Researcher: The target is retinal rod rhodopsin-sensitive cGMP 3',5'-cyclic phosphodiesterase subunit delta.

Target sequence: SQESLDCRWCEDKGVENWMNLRDAESGKVLWQGTDDLSMPEVEHEARVPKKILKCKAVSRELNFSSAEQMEKFRLEQKVYFKGQCLEEWFFEFGFVIPNSTNTWQSLIEAAPESQMMPANVLTGNVVIETKFYDDELLVSTSKVRLFYV

Starting minibinder: GPSLEEILNDREMRRLIREYREKLREAGGDEEDEEVEEAYAEIFFYLIDELGLTPIEIQRRQKEIFSQ

Modeller: Every structure and binding effect here is a computer prediction, not a measurement.

Researcher: With the starting design as the baseline, is P55→R in the binder's helix 4 harmful or helpful?

Modeller: Harmful, by prediction. Proline rests against target F81 and L86, whereas the arginine candidate has no reliable bound arrangement. A long, charged side chain probably suits that hydrophobic patch poorly.

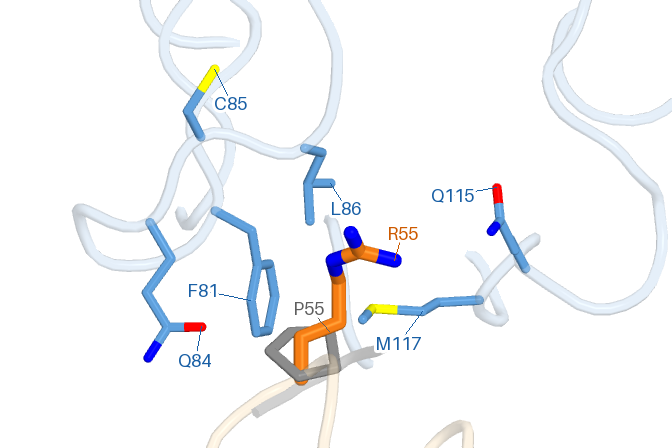
P55→R near target F81, L86 and M117, with the old side chain gray, the new one orange and target residues blue. The close-ups each come from a single predicted structure, whose polar contacts are dashed; the text follows the consensus of the predictions, so the two can differ.

Researcher: Would T54→K, in the loop before helix 4, be expected to raise or lower binding?

Modeller: Neither; it would likely leave binding unchanged. Lysine lies against target Q84 as threonine does. Binder I56 also meets Q84, while binder P55 loses target L86. The baseline stays.

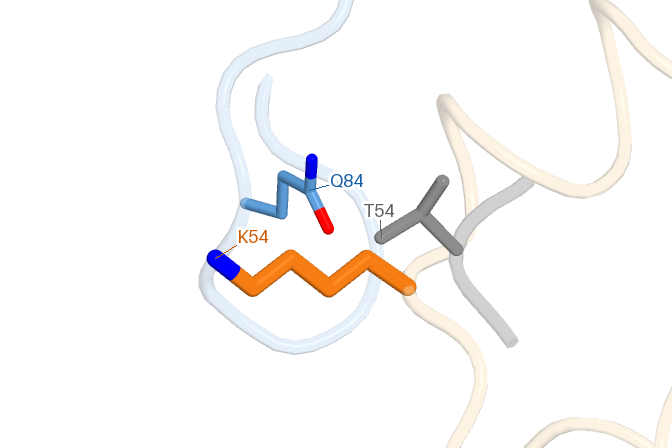
T54→K beside target Q84.

Researcher: Give a verdict on F44→M with D49→S, both in helix 3: tighter, looser or the same?

Modeller: Looser, in the prediction, with no trustworthy complex to inspect. In the baseline, F44 covers target M117, P118 and V121, and D49 grazes target K82. Losing the ring, the negative charge or both could be responsible.

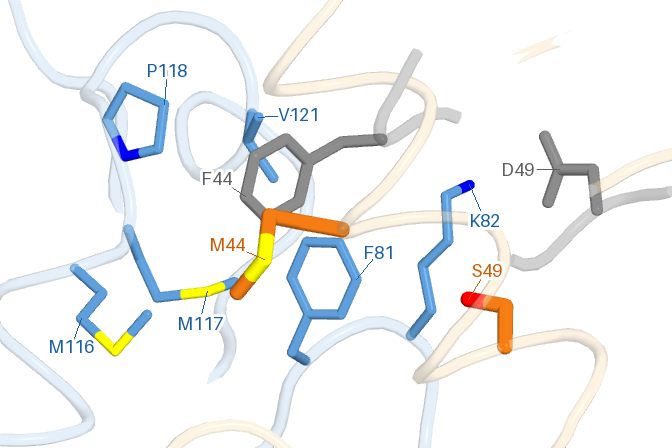
F44→M and D49→S near target F81, K82, M117, P118 and V121.

Researcher: Is F44→M with Y40→S, also in helix 3, tolerated without loss of affinity?

Modeller: Yes, predicted affinity is about level, so the baseline stays. Methionine keeps target P118 and V121 but loses M117, and serine only brushes P118, where tyrosine rests. The contacts don't explain this tolerance. It does cast suspicion on D49→S in the previous candidate, without isolating it.

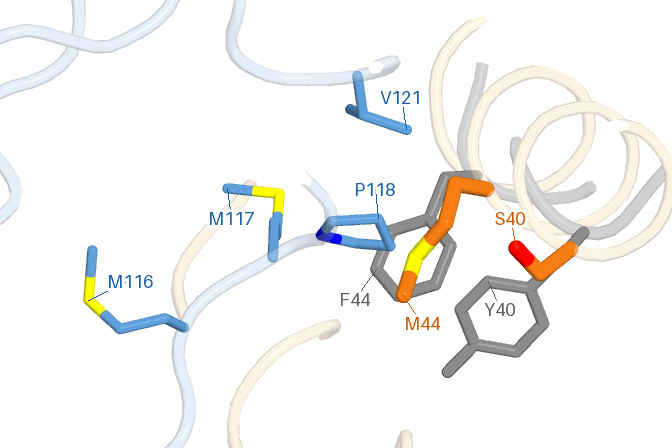
Y40→S and F44→M near target M116, M117, P118 and V121.

Researcher: Is the binder worse after R11→P in helix 2?

Modeller: No, it is predicted to bind about the same. Proline can disrupt helices, but neither residue makes lasting contact with the target, which may be why it matters little. It isn't kept.

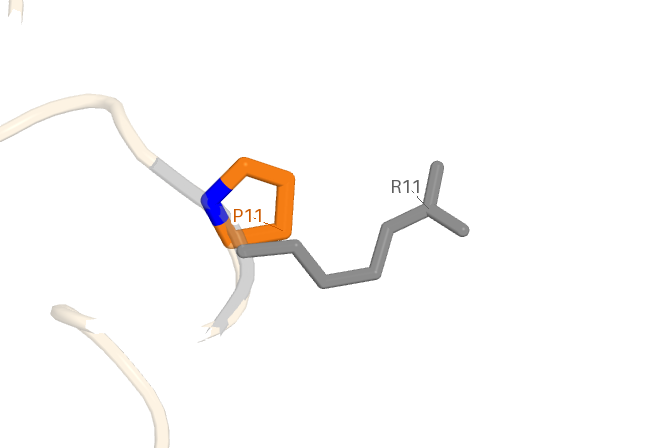
R11→P, with no target residue close enough to draw.

Researcher: After E38→T and F44→Q in helix 3, does binding go down?

Modeller: Yes, predicted binding falls, and the placement becomes uncertain. E38 only skims target N120, whereas F44 sits on the nonpolar M117, P118 and V121. Polar glutamine is a plausible mismatch there, though the two substitutions can't be separated.

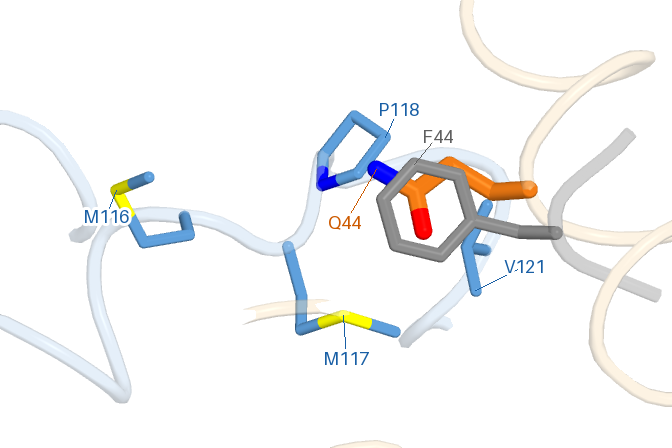
F44→Q near target M117, P118 and V121.

Researcher: Is P55→V in helix 4 harmful or helpful?

Modeller: Very helpful, the predictions say, and it becomes the baseline. Valine keeps proline's contacts with target F81 and L86, adds M117, and forms a backbone hydrogen bond to Q84. Unlike proline, it has a backbone NH to donate, and that plus a compact hydrophobic side chain may explain the gain. Binder I48 and T54 ease away from target F81 and Q84, respectively.

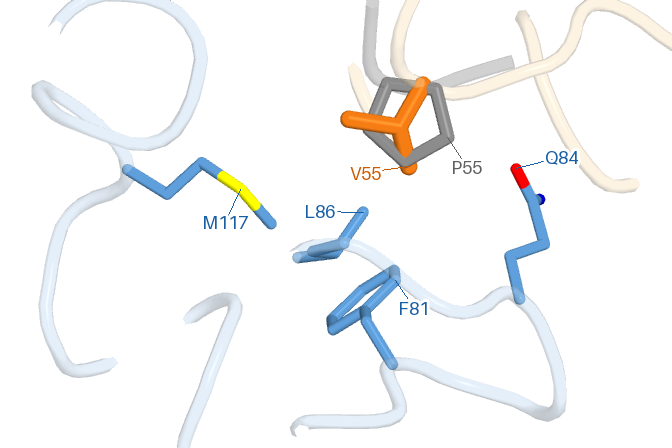
P55→V among target F81, Q84, L86 and M117.

Researcher: Would F44→L in helix 3 with V55→R in helix 4 raise or lower binding?

Modeller: Lower it sharply, most likely, and no dependable complex emerges. F44 now contacts target F81, M117 and V121, while V55 shares F81 and M117, so both substitutions disturb one hydrophobic surface. Arginine already fared poorly at 55, but leucine may contribute.

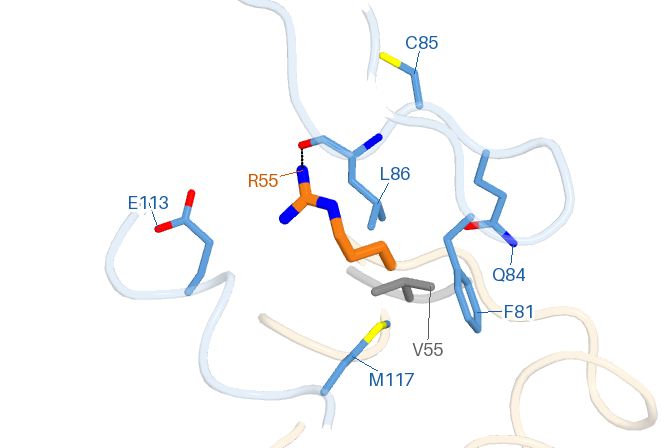
V55→R near target F81, Q84, L86 and M117.

Researcher: What is the verdict on Y40→M in helix 3: tighter, looser or the same?

Modeller: Looser, as modelled. Tyrosine lies on target P118 and V121, while methionine merely brushes M116 and P118. Despite some new packing elsewhere, binder E32 loses its salt bridge to target K54, and binder E37 its backbone hydrogen bond to target N120. The ring may steady this baseline's arrangement, although the starting design tolerated serine here alongside F44→M.

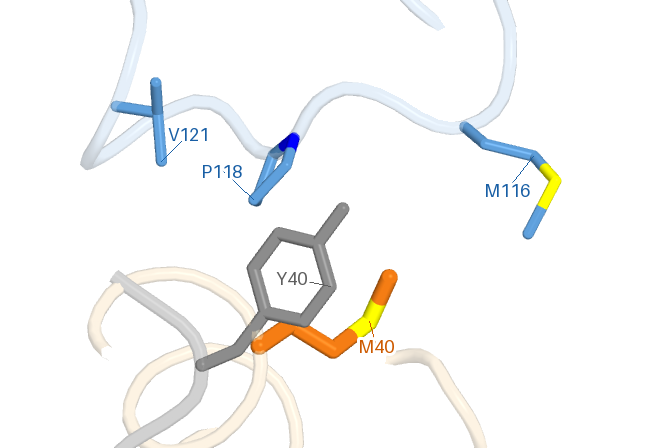
Y40→M near target M116, P118 and V121.

Researcher: Are I48→K in helix 3 and Q62→L in helix 4 tolerated together?

Modeller: No, much predicted affinity is lost, along with any reliable placement. I48 lightly touches target F81 and K82, and Q62 grazes target M116. A lysine beside K82 could be repelled, but neither substitution appears alone.

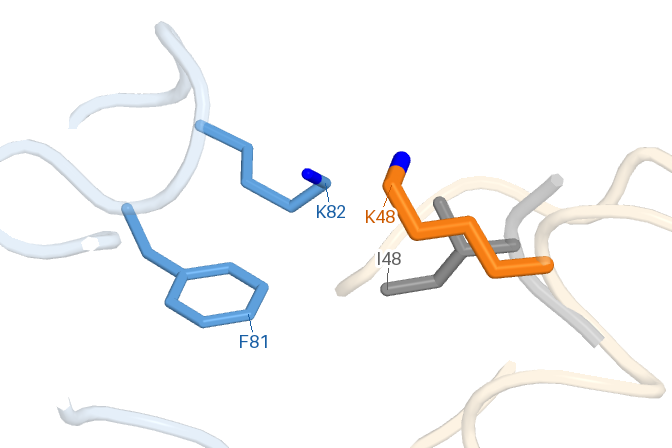
I48→K near target F81 and K82.

Researcher: Is the binder worse with E37→I and Y40→L in helix 3?

Modeller: Yes, it is predicted to bind far worse. Isoleucine loses E37's backbone hydrogen bond to target N120, and leucine holds target P118 but not V121. Binder F44 shifts from target F81 to P118 as binder I48 moves onto F81. The helix may seat less well, through either substitution or both.

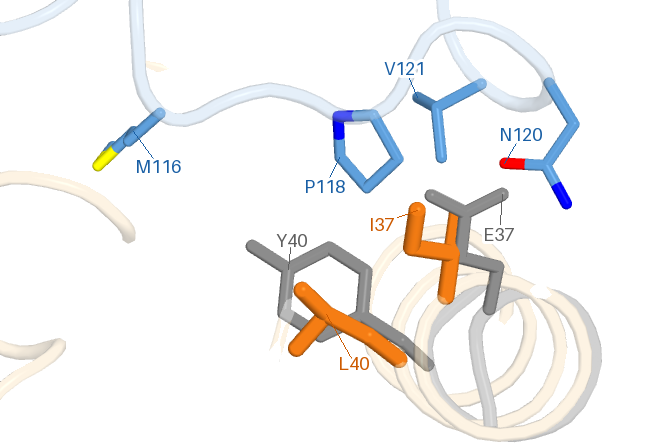
E37→I and Y40→L near target P118, N120 and V121.

Researcher: After I48→F in helix 3, does binding go down?

Modeller: No, predicted binding goes up, and this is the new baseline. Isoleucine hardly reaches target F81 and K82, whereas phenylalanine presses against both, so the larger ring probably fills spare room. Binder Q59 also gains packing and a hydrogen bond to the backbone of target Q115.

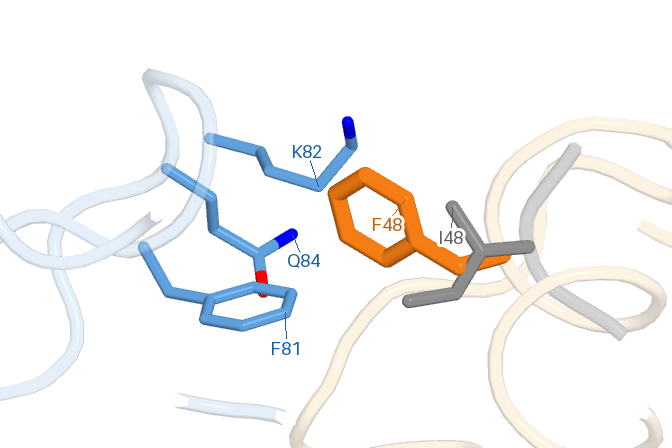
I48→F beside target F81, K82 and Q84.

Researcher: Are Q59→F and Q62→H, both in helix 4, harmful or helpful?

Modeller: Helpful together, by prediction, and both join the baseline. F59 gives up glutamine's contacts with target Q115 to lie across P112, E113 and M116. Position 62 goes from skimming target S114 to resting on M116. Binder Y40 gains a hydrogen bond to M116's backbone, and binder F48 reaches target Q84. Better coverage of M116 may be the reason, but neither substitution earns the credit alone.

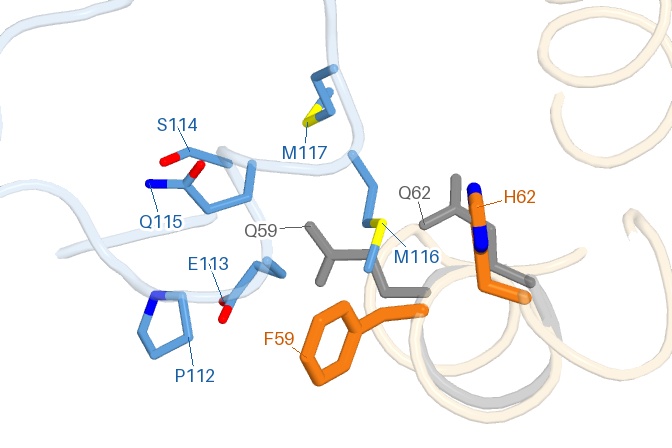
Q59→F and Q62→H near target P112, E113, Q115 and M116.

Researcher: Would I56→V in helix 4 raise or lower binding?

Modeller: Neither, most likely, so isoleucine stays. Both residues only brush target Q84 and E113, so trimming a carbon presumably costs little, even though binder V55 loses its packing against Q84.

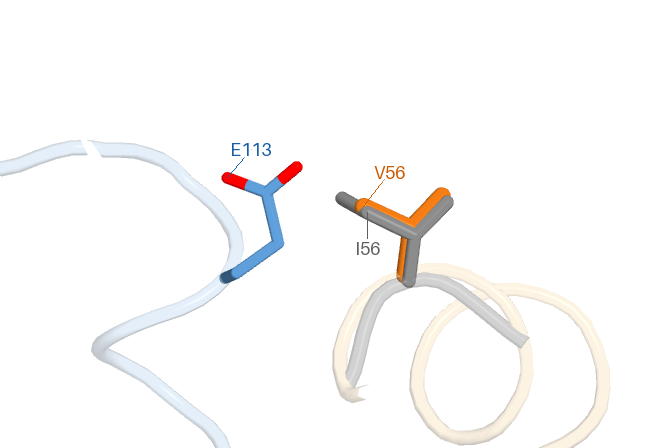
I56→V near target E113.

Researcher: Give a verdict on D49→Y in helix 3: tighter, looser or the same?

Modeller: Much looser, in the prediction. Aspartate forms a salt bridge with target K82, and tyrosine offers only a hydrogen bond. Binder F45 gains target F81 while binder F48 loses target Q84. The negative charge seems important, which also fits the earlier candidate carrying D49→S.

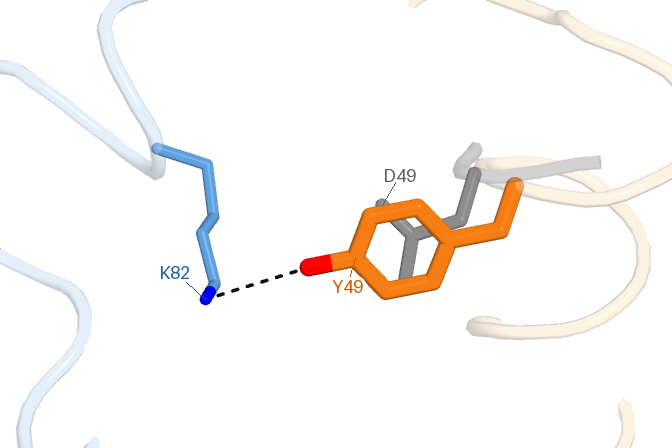
D49→Y beside target K82.

Researcher: Is F45→L in helix 3 with F59→Y in helix 4 tolerated?

Modeller: No, predicted affinity drops. F45 leans on target V121, while leucine makes only glancing contact with V121, F81 and K82. Tyrosine at 59 keeps target P112, E113 and M116. That points toward position 45, though this pair alone can't settle it.

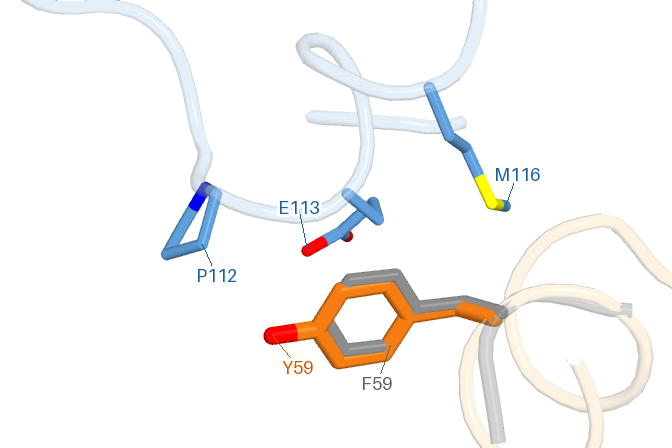
F59→Y near target P112, E113 and M116.

Researcher: Is the binder worse after Y40→H in helix 3 and F59→M in helix 4?

Modeller: Yes, far worse, as computed. Histidine retains target P118 but loses tyrosine's packing on M116 and the hydrogen bond to its backbone. Methionine retains target M116 but loses P112 and E113, and binder F48 slips off target Q84. Either smaller side chain could account for the drop.

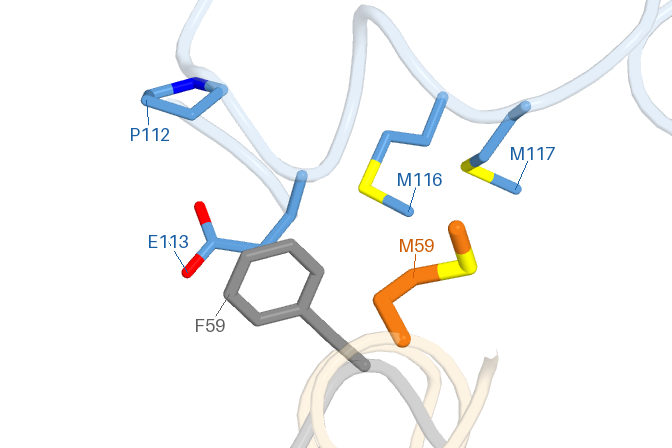
F59→M near target P112, E113 and M116.

Researcher: After Y40→I alone, in helix 3, does binding go down?

Modeller: Yes, predicted binding falls steeply. Isoleucine keeps target P118, which binder E37 now also meets, but loses target M116 and has no hydroxyl to bond with its backbone. This baseline appears to depend on tyrosine's reach and hydrogen bond.

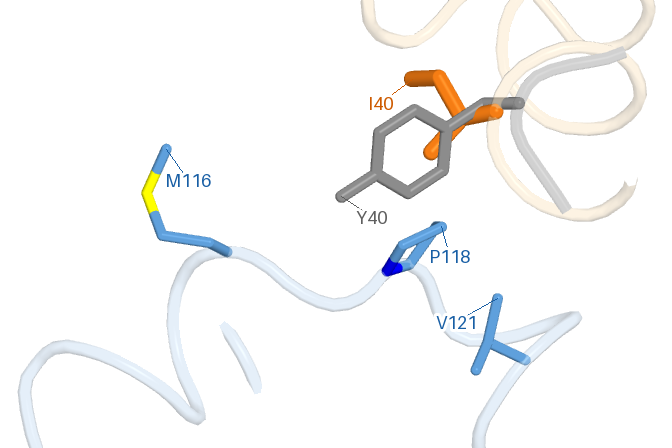
Y40→I near target M116, P118 and V121.

Researcher: Is F59→Y alone, in helix 4, harmful or helpful?

Modeller: Neither, by prediction, so phenylalanine stays. Both rings cover target P112, E113 and M116. Binder F44 and I58 gain M116, while binder V55 loses target F81. With this substitution neutral, F45→L is the likely cause of the earlier pair's loss.

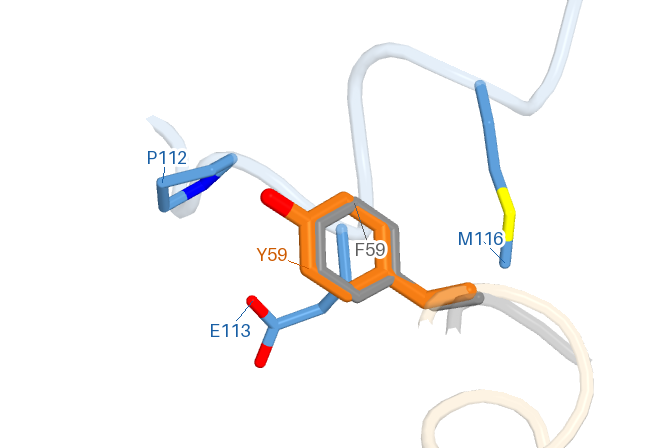
F59→Y against target P112, E113 and M116.

Researcher: Which design is best overall?

Modeller: The one carrying P55→V, I48→F, Q59→F and Q62→H. It is predicted to bind far better than the starting design, with a confidently modelled interface.

Final sequence: GPSLEEILNDREMRRLIREYREKLREAGGDEEDEEVEEAYAEIFFYLFDELGLTVIEIFRRHKEIFSQ

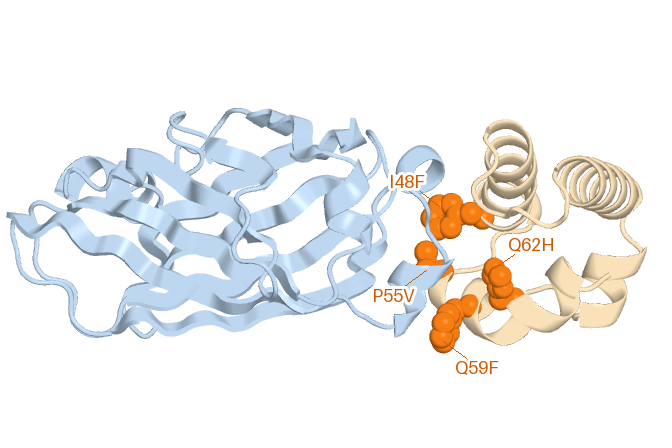
The final complex, with the target pale blue, the binder pale orange and side chains that differ from the start as orange spheres.

Researcher: What does this target want from a binder?

Modeller: The predictions favor hydrophobic coverage of target F81, L86, M117 and V121. Binder position 55 does best with valine, compact and able to hydrogen-bond through its backbone to target Q84. Phenylalanine suits 44, 45 and 48, although methionine at 44 is tolerated in one early pairing.

Around target M116, they favor tyrosine at binder 40, and phenylalanine or tyrosine at 59, accompanied by histidine at 62. Aspartate at 49 should pair with target K82. The best design also keeps binder E32's salt bridge to target K54 and binder E37's backbone hydrogen bond to target N120.

The predictions argue against arginine at 55, losing the charge at 49, shrinking 45, and replacing Y40 once V55 is in place. Lysine at 48 and glutamine at 44 are suspect, but appear only in pairs. The substitutions at 11, 54 and 56 make little predicted difference.